User: The target is bacterial small ribosomal subunit protein bS16: MVKIRLTRVGAKNKPAYRIVAMDSREPRDGKHLEILGFYDPKTDPATIQLKEERILYWLSQGAQPTDTVLSILKRYGVWDKFLAMKKSAKSSA

The starting binder is a nanobody, numbered sequentially: QVQLQESGGGLVQAGGSLRLSCAASGRIGRIYSRGWYRQAPGKERELVATILSRDRIIYADSVRGRFTIARDNAKNTVYLQMNSLNPEDTAVYYCNANVPISPSGLYKYYWGQGTQVTVSS

Modelled complex:
Amino acid sequence: MVKIRLTRVGAKNKPAYRIVAMDSREPRDGKHLEILGFYDPKTDPATIQLKEERILYWLSQGAQPTDTVLSILKRYGVWDKFLAMKKSAKSSA
Amino acid sequence: QVQLQESGGGLVQAGGSLRLSCAASGRIGRIYSRGWYRQAPGKERELVATILSRDRIIYADSVRGRFTIARDNAKNTVYLQMNSLNPEDTAVYYCNANVPISPSGLYKYYWGQGTQVTVSS
């Protein structure tokens, strides 16, 4: 099973994160399949950079976002784009 | 860099209408999508409507049928027509543009300063 999760980068007490696709059987420090974005909560507004099309691809393949990633995807509209994709795919004949 | 300027917010009675505008300026490049988000007090920012490339439009379920997003490419402006407003629509409305910053499909999110919409009962 593929998960979409945050992995911490940056210095101690200065967190920044990569958003990654990763096999759920890998340890937390294990190899990821693809880097999907960057999130720095220390800036105001927070810095967010996303590979939206790659995130949408992994979601369409059944990848499961962690709760934290899901919150980010909802906040930045990527989850709504995914749901709209699913509706469009179902209605094409 | 992209600069976004909202206008058209204000106070309106329930059942009324408002039209928001968002003009884009600066280094506009290839904008991937233009949209509107809103943030009510004590809540997180949420998508309202967005126009993706090739004119695909996505609405939040809570505004479907009441709000209409449109764009005028000649003016680099996006509009949000808001009809049948109710007090739950009260929020700061933010214009958004997503801009590719690398060939690998990485997008940066740009925001306007926001415009207040208040719907009285």
């Amino acid at each position: 099973m593929v998960k979409i999760r945050l992995t911490r980068v940056g210095a101690k007490n200065k967190p920044a994160y990569r958003i990654v696709a990763m096999d759920s059987r890998e340890p937390r420090d294990g190899k990821h399949l693809e880097i999907l974005g960057f999130y720095d909560p220390k800036t105001d507004p927070a810095t967010i950079q996303l590979k939206e099309e790659r995130i949408l691809y992994w979601l369409s393949q059944g990848a499961q976002p962690t709760d934290t990633v899901l919150s980010i995807l909802k906040r930045y509209g990527v989850w709504d784009k995914f749901l709209a994709m699913k509706k469009s795919a179902k209605s094409s004949a | 860099q992209v600069q976004l300027q909202e206008s058209g917010g204000g106070l309106v009675q329930a059942g009324g209408s408002l039209r928001l505008s968002c003009a884009a300026s600066g280094r506009i490049g290839r904008i991937y999508s233009r949209g509107w988000y809103r943030q009510a007090p004590g809540k997180e920012r949420e998508l309202v409507a967005t126009i993706l490339s090739r004119d695909r439009i996505i609405y939040a379920d809570s505004v479907r049928g009441r709000f209409t997003i449109a764009r005028d490419n000649a003016k680099n402006t996006v509009y949000l027509q808001m009809n049948s407003l109710n007090p739950e629509d009260t929020a700061v409305y933010y214009c958004n543009a997503n801009v590719p910053i690398s060939p690998s499909g990485l997008y940066k999110y740009y925001w306007g300063q926001g415009t207040q919409v208040t719907v009285s009962s």

Where do they meet?

Advisor: The binder's CDR3 lies along the target's Ile48–Leu50 strand and the acidic Glu52 and Glu53. CDR2 and the framework face a largely helical stretch around target Tyr76–Ala84. All structures and outcomes here are computed, not measured.

User: What do Arg56Lys and Leu106Lys do to the binder?

Advisor: Arg56 hydrogen-bonds to target Ala84's backbone, and Leu106 rests on target Gln49, Leu50 and Lys51. Predicted affinity falls sharply, leaving no reliable pose. A positive charge beside Lys51 may clash, but either edit could be responsible.

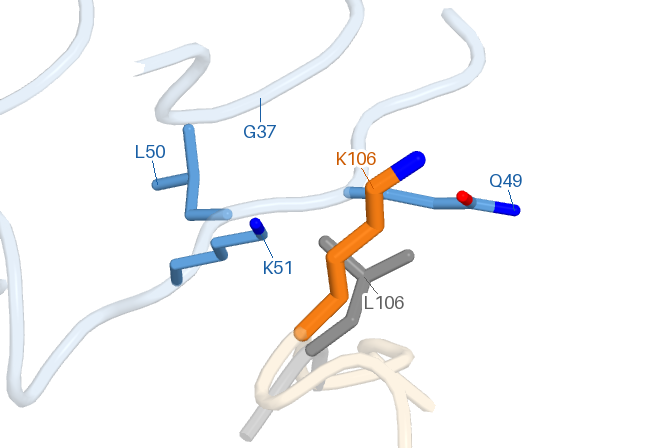
Leu106Lys near target Gln49, Leu50 and Lys51, with the old side chain gray, the new one orange and target residues blue. In every panel, a dashed line is a polar contact in that particular model; the discussion ignores those that don't recur across predictions.

User: And Ile101Phe, in CDR3?

Advisor: Ile101 lies against target Gln49. The edit is predicted to be harmful, and the binder's placement becomes uncertain. The ring may be too bulky.

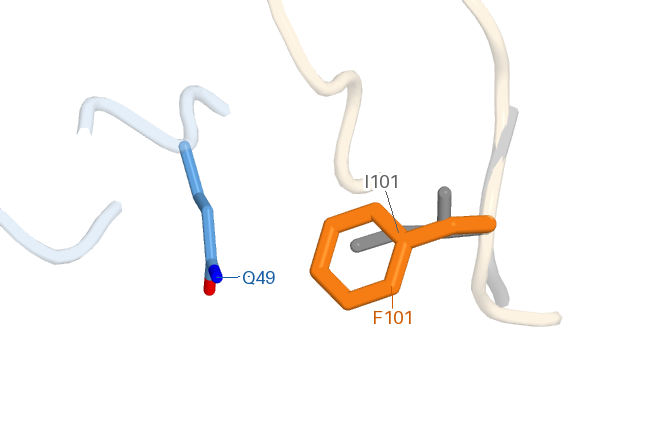
Ile101Phe beside target Gln49.

User: What about Ile58Leu, in CDR2?

Advisor: Ile58 contacts target Asp80, Lys81 and Ala84. Predicted affinity rises, making this the template for further edits. Leucine exchanges Asp80 for Met85, while binder Tyr37 moves its hydrogen bond from target Tyr76 to Gly77. Branching farther from the backbone probably suits this helix face.

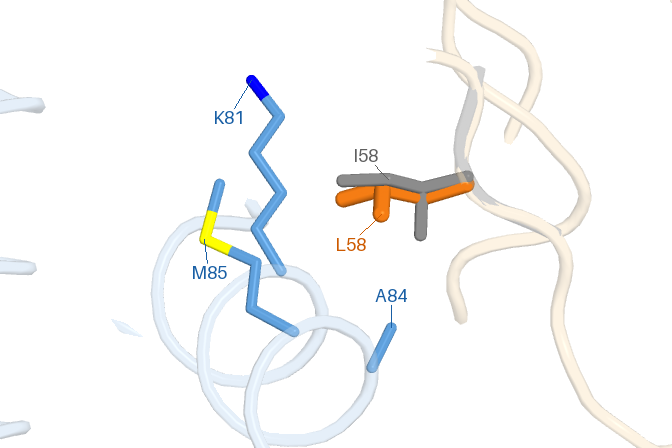
Ile58Leu with target Lys81, Ala84 and Met85, the old binder overlaid on the new pose.

User: Asn98Thr, Ser104Glu, Leu106Ile and Tyr107Phe together?

Advisor: Asn98 hydrogen-bonds to target Glu52, and Tyr107 to Glu53 and Leu50's backbone. Ser104 grazes target Lys51, and Leu106 covers Gln49 and Leu50. This design is computed to be unfavorable. Both hydrogen bonds to the glutamates disappear, a plausible cause, though no edit is isolated.

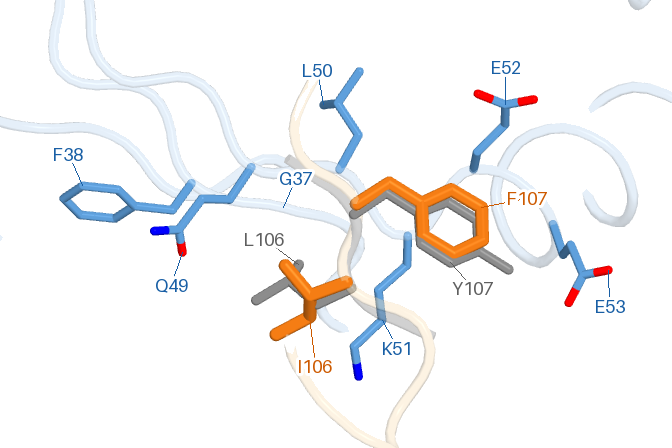
Tyr107Phe and Leu106Ile along target Gln49 to Glu53.

User: How does Arg56Leu fare?

Advisor: In this template, Arg56 only brushes target Met85 and Ser88. Predicted affinity is much lower. Leucine makes no lasting contact, and binder Tyr109 leaves target Val78, but these small changes hardly explain the drop.

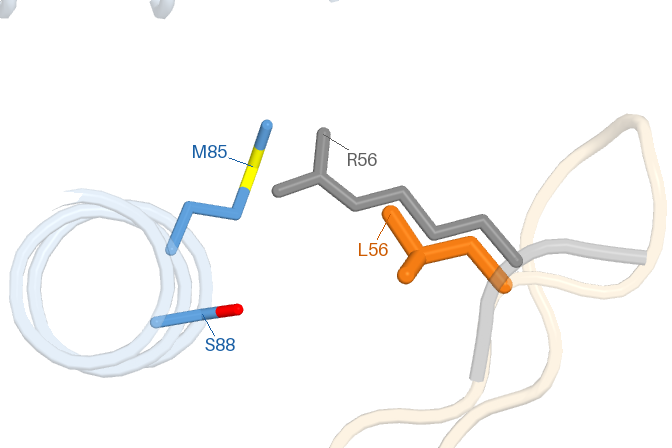
Arg56Leu near target Met85 and Ser88.

User: Tyr32Asp in CDR1, with Pro103Gly?

Advisor: Tyr32 leans on target Glu53, while Pro103 has no regular partner. The pair is predicted to be harmful. Aspartate sits near Glu53's like charge, and binder Tyr107 loses its hydrogen bond there, suggesting repulsion in this pose.

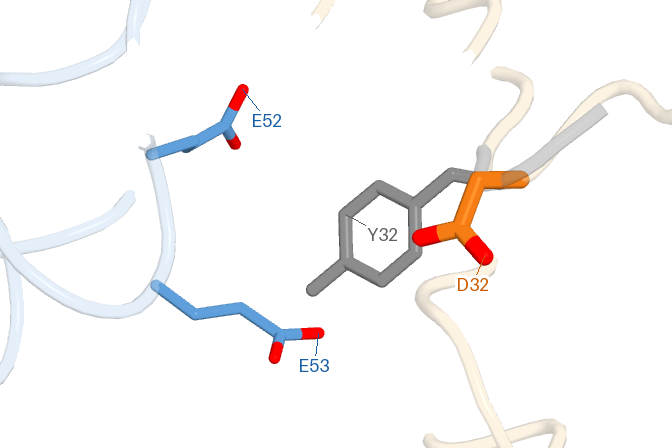
Tyr32Asp beside target Glu52 and Glu53.

User: What happens with Ile101Val and Lys108Ile?

Advisor: Ile101 contacts target Gln49, and Lys108 skims Ile48. Predicted affinity is about the same, and the template stays. Both replacements touch the strand lightly, so neither position seems to contribute much in this arrangement.

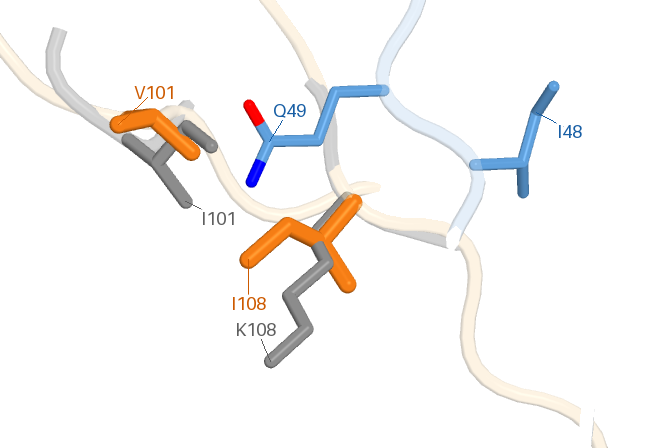
Lys108Ile and Ile101Val near target Ile48 and Gln49.

User: And Tyr32Phe with Leu58Phe?

Advisor: Tyr32 meets target Glu53, and Leu58 sits against Lys81, Ala84 and Met85. The design is computed to be strongly unfavorable, with no dependable pose. A ring may crowd the helix, though the lost tyrosine hydroxyl could also matter.

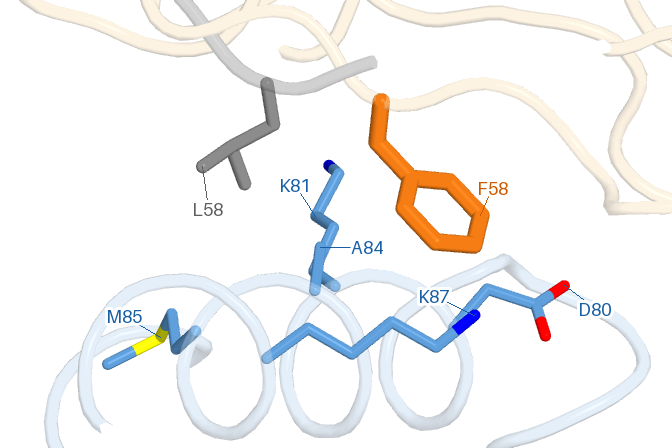
Leu58Phe by target Lys81, Ala84 and Met85.

User: What of Asn98Val, Gly105His, Leu106Val and Tyr107Lys?

Advisor: Asn98 and Tyr107 hydrogen-bond to target Glu52 and Glu53 respectively, while Gly105 and Leu106 lie near Leu50. Predicted affinity falls steeply, and no convincing complex emerges. Together the edits probably disrupt CDR3's fit along the strand.

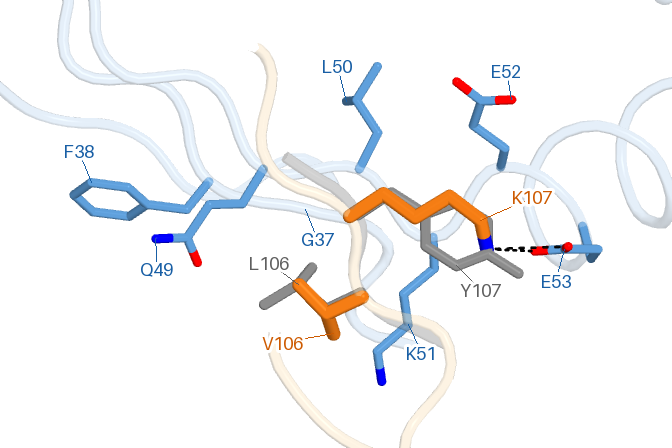
Tyr107Lys and Leu106Val near target Gln49 to Glu53.

User: Tyr32Glu, Arg54Ser, Asn98His and Pro100Gln?

Advisor: Tyr32 touches target Glu53, and Asn98 bonds to Glu52. Arg54 and Pro100 lack steady partners. Predicted affinity is higher, and all four edits enter the template.

The pose shifts. Binder Glu32 hydrogen-bonds to target Glu52's backbone, Ser54 to Glu53, and His98 to Leu50's backbone, while Gln100 stays free. Binder Ser33 and Thr50 gain bonds to target Glu52 and Lys81 respectively. This polar network may explain the gain, but no single edit can be credited.

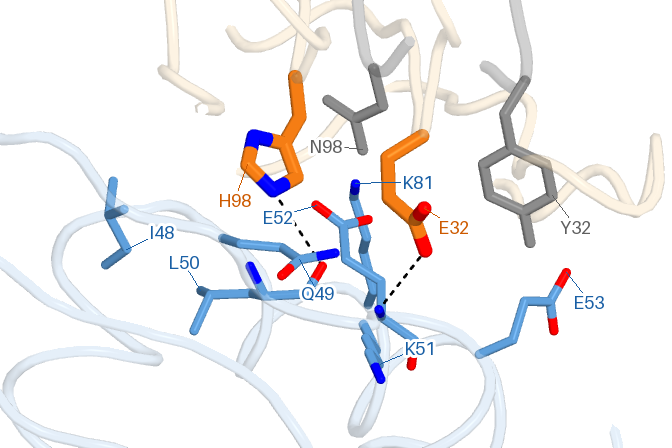
Asn98His and Tyr32Glu with target Ile48 to Glu53 and Lys81.

User: How about Tyr107Phe and Tyr109Pro?

Advisor: Tyr107 now pairs its backbone with target Ile48. Tyr109 covers target Ile48, Leu50 and Tyr76 and hydrogen-bonds to Glu52. The edits are predicted to be harmful. Phe107 pairs with Leu50 instead, and Pro109 loses Leu50 and Glu52, probably because proline lacks tyrosine's reach and hydroxyl.

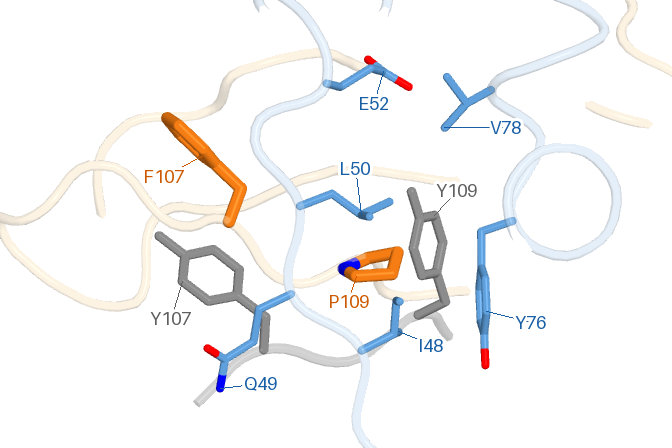
Tyr109Pro and Tyr107Phe near target Ile48, Leu50, Glu52 and Tyr76.

User: Ser53Lys with Pro103Gly?

Advisor: Binder Ser53 grazes target Glu53, and Pro103 holds no contact. The pair is predicted to be helpful and joins the template. Contacts hardly change, so the reason is unclear; longer-range attraction between lysine and glutamate, or a more flexible loop, might contribute.

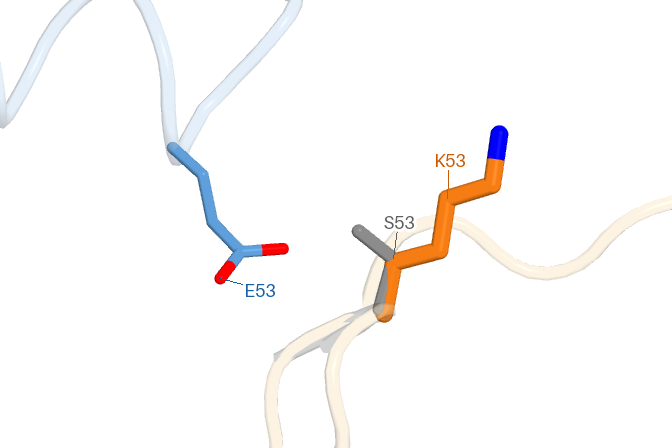
Ser53Lys beside target Glu53.

User: What about Arg56Leu with Lys108Asp?

Advisor: Arg56 now rests on target Met85, while Lys108 lies on Pro45 and hydrogen-bonds to its backbone. Predicted affinity falls. Those contacts vanish, along with binder Tyr107's backbone pairing. Aspartate cannot donate lysine's hydrogen bond, which may loosen CDR3.

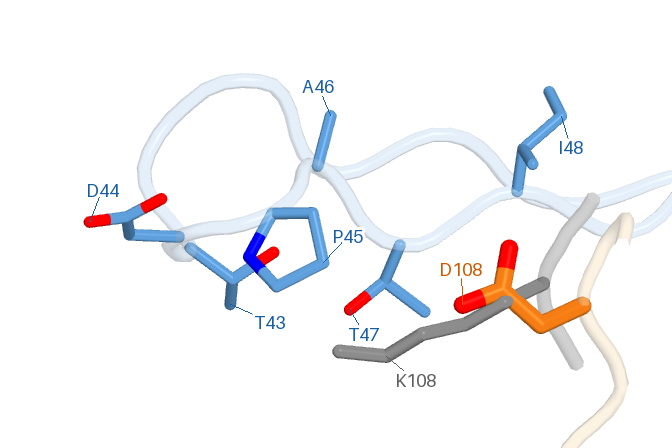
Lys108Asp near target Thr43 to Ile48.

User: Leu52Tyr and Tyr59Gln, in CDR2?

Advisor: Binder Leu52 contacts target Glu53 and Lys81, and Tyr59 brushes Ala84. The design is predicted to be harmless but no better, so the template stands. Tyr52 gains a hydrogen bond to target Glu52 while binder Ser33 loses its bonds, perhaps an even trade.

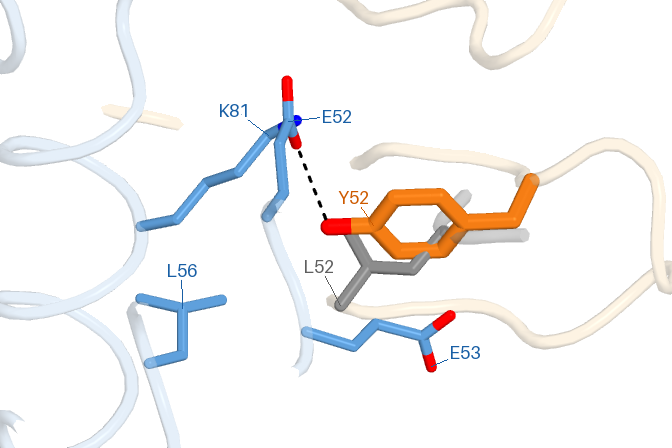
Leu52Tyr among target Glu52, Glu53, Leu56 and Lys81.

User: And Ser33Pro with Asn96His?

Advisor: Ser33 hydrogen-bonds to target Glu52 and Lys81, while Asn96 skims Tyr76. Predicted affinity is far lower. The pose shifts, Pro33 loses contact, and binder Thr50 releases target Lys81. Removing serine's hydroxyl may unravel the network, though the larger His96 could contribute.

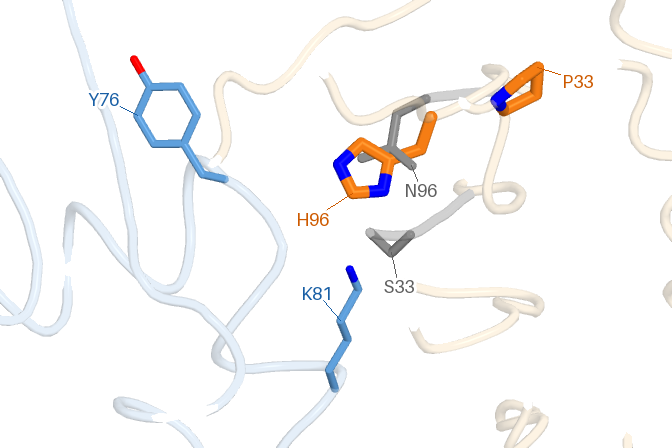
Ser33Pro and Asn96His near target Tyr76 and Lys81, the old binder overlaid on the new pose.

User: What does Arg56Leu do alone in this template?

Advisor: Arg56 sits on target Met85. Predicted affinity is essentially unchanged, and the edit is not kept. Leucine loses that contact, while binder Lys53 gains a backbone hydrogen bond to target Glu53. Arg56's importance apparently depends on the template, and Lys108Asp probably caused the loss when the two were paired.

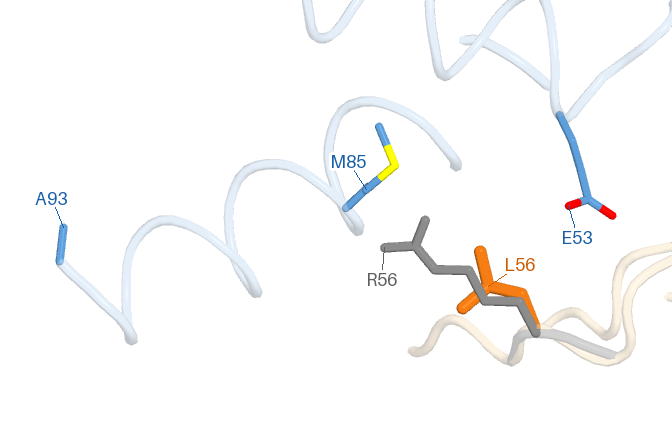
Arg56Leu with target Glu53 and Met85.

User: And Lys108Ile alone?

Advisor: Lys108 holds target Pro45 through packing and a backbone hydrogen bond. The edit is computed to be strongly unfavorable. Isoleucine only grazes target Gln49, the pose shifts, and binder Ser33 and Thr50 lose bonds to target Glu52 and Lys81. Lysine seems to anchor this pose, whereas it had little contact when isoleucine was tolerated earlier.

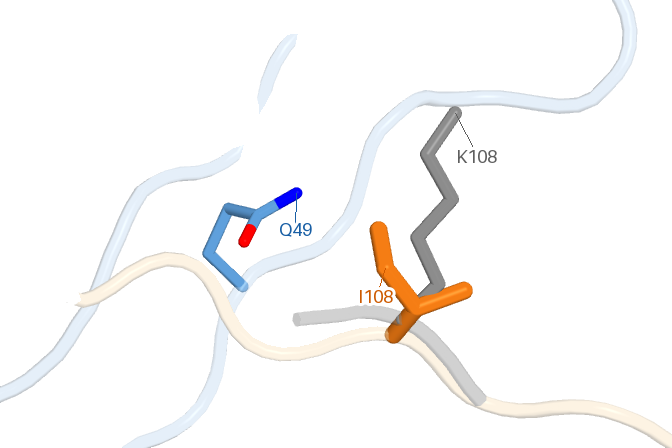
Lys108Ile near target Gln49, the old binder overlaid on the new pose.

User: Which design is best overall, and what does this target want?

Advisor: The best carries Tyr32Glu, Ser53Lys, Arg54Ser, Ile58Leu, Asn98His, Pro100Gln and Pro103Gly. Its predicted affinity is far higher than the start's, with a confidently modelled interface: QVQLQESGGGLVQAGGSLRLSCAASGRIGRIESRGWYRQAPGKERELVATILKSDRILYADSVRGRFTIARDNAKNTVYLQMNSLNPEDTAVYYCNAHVQISGSGLYKYYWGQGTQVTVSS

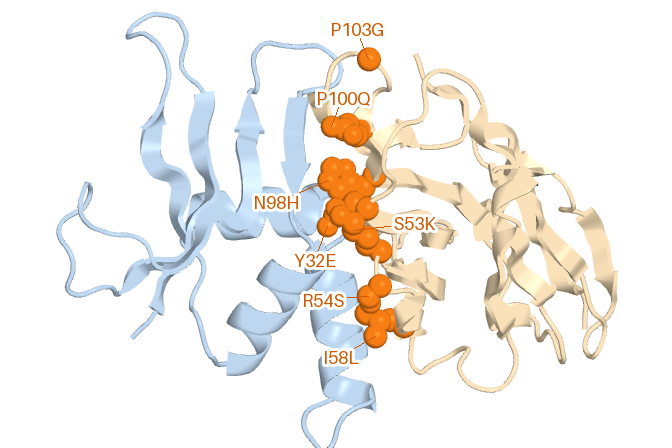
The final complex, with the target pale blue, the binder pale orange and changed side chains as orange spheres.

The predictions favor a CDR3 fitted along the target's strand, with His98 bonding to Leu50's backbone and Tyr107 pairing with Ile48. They favor a long hydrogen-bond donor, Lys108, reaching target Pro45, and an aromatic with a hydroxyl, Tyr109, spanning target Ile48, Leu50, Tyr76 and Glu52.

Small hydroxyl side chains at binder positions 33, 50 and 54 suit the target's charged Glu52, Lys81 and Glu53, and leucine at binder position 58 suits target Lys81 and Met85.

In this pose, the predictions argue against replacing binder Lys108 with isoleucine or aspartate. Less certainly, since they come from combined edits or an earlier pose, they disfavor proline at binder positions 33 and 109 and phenylalanine at 58 and 101.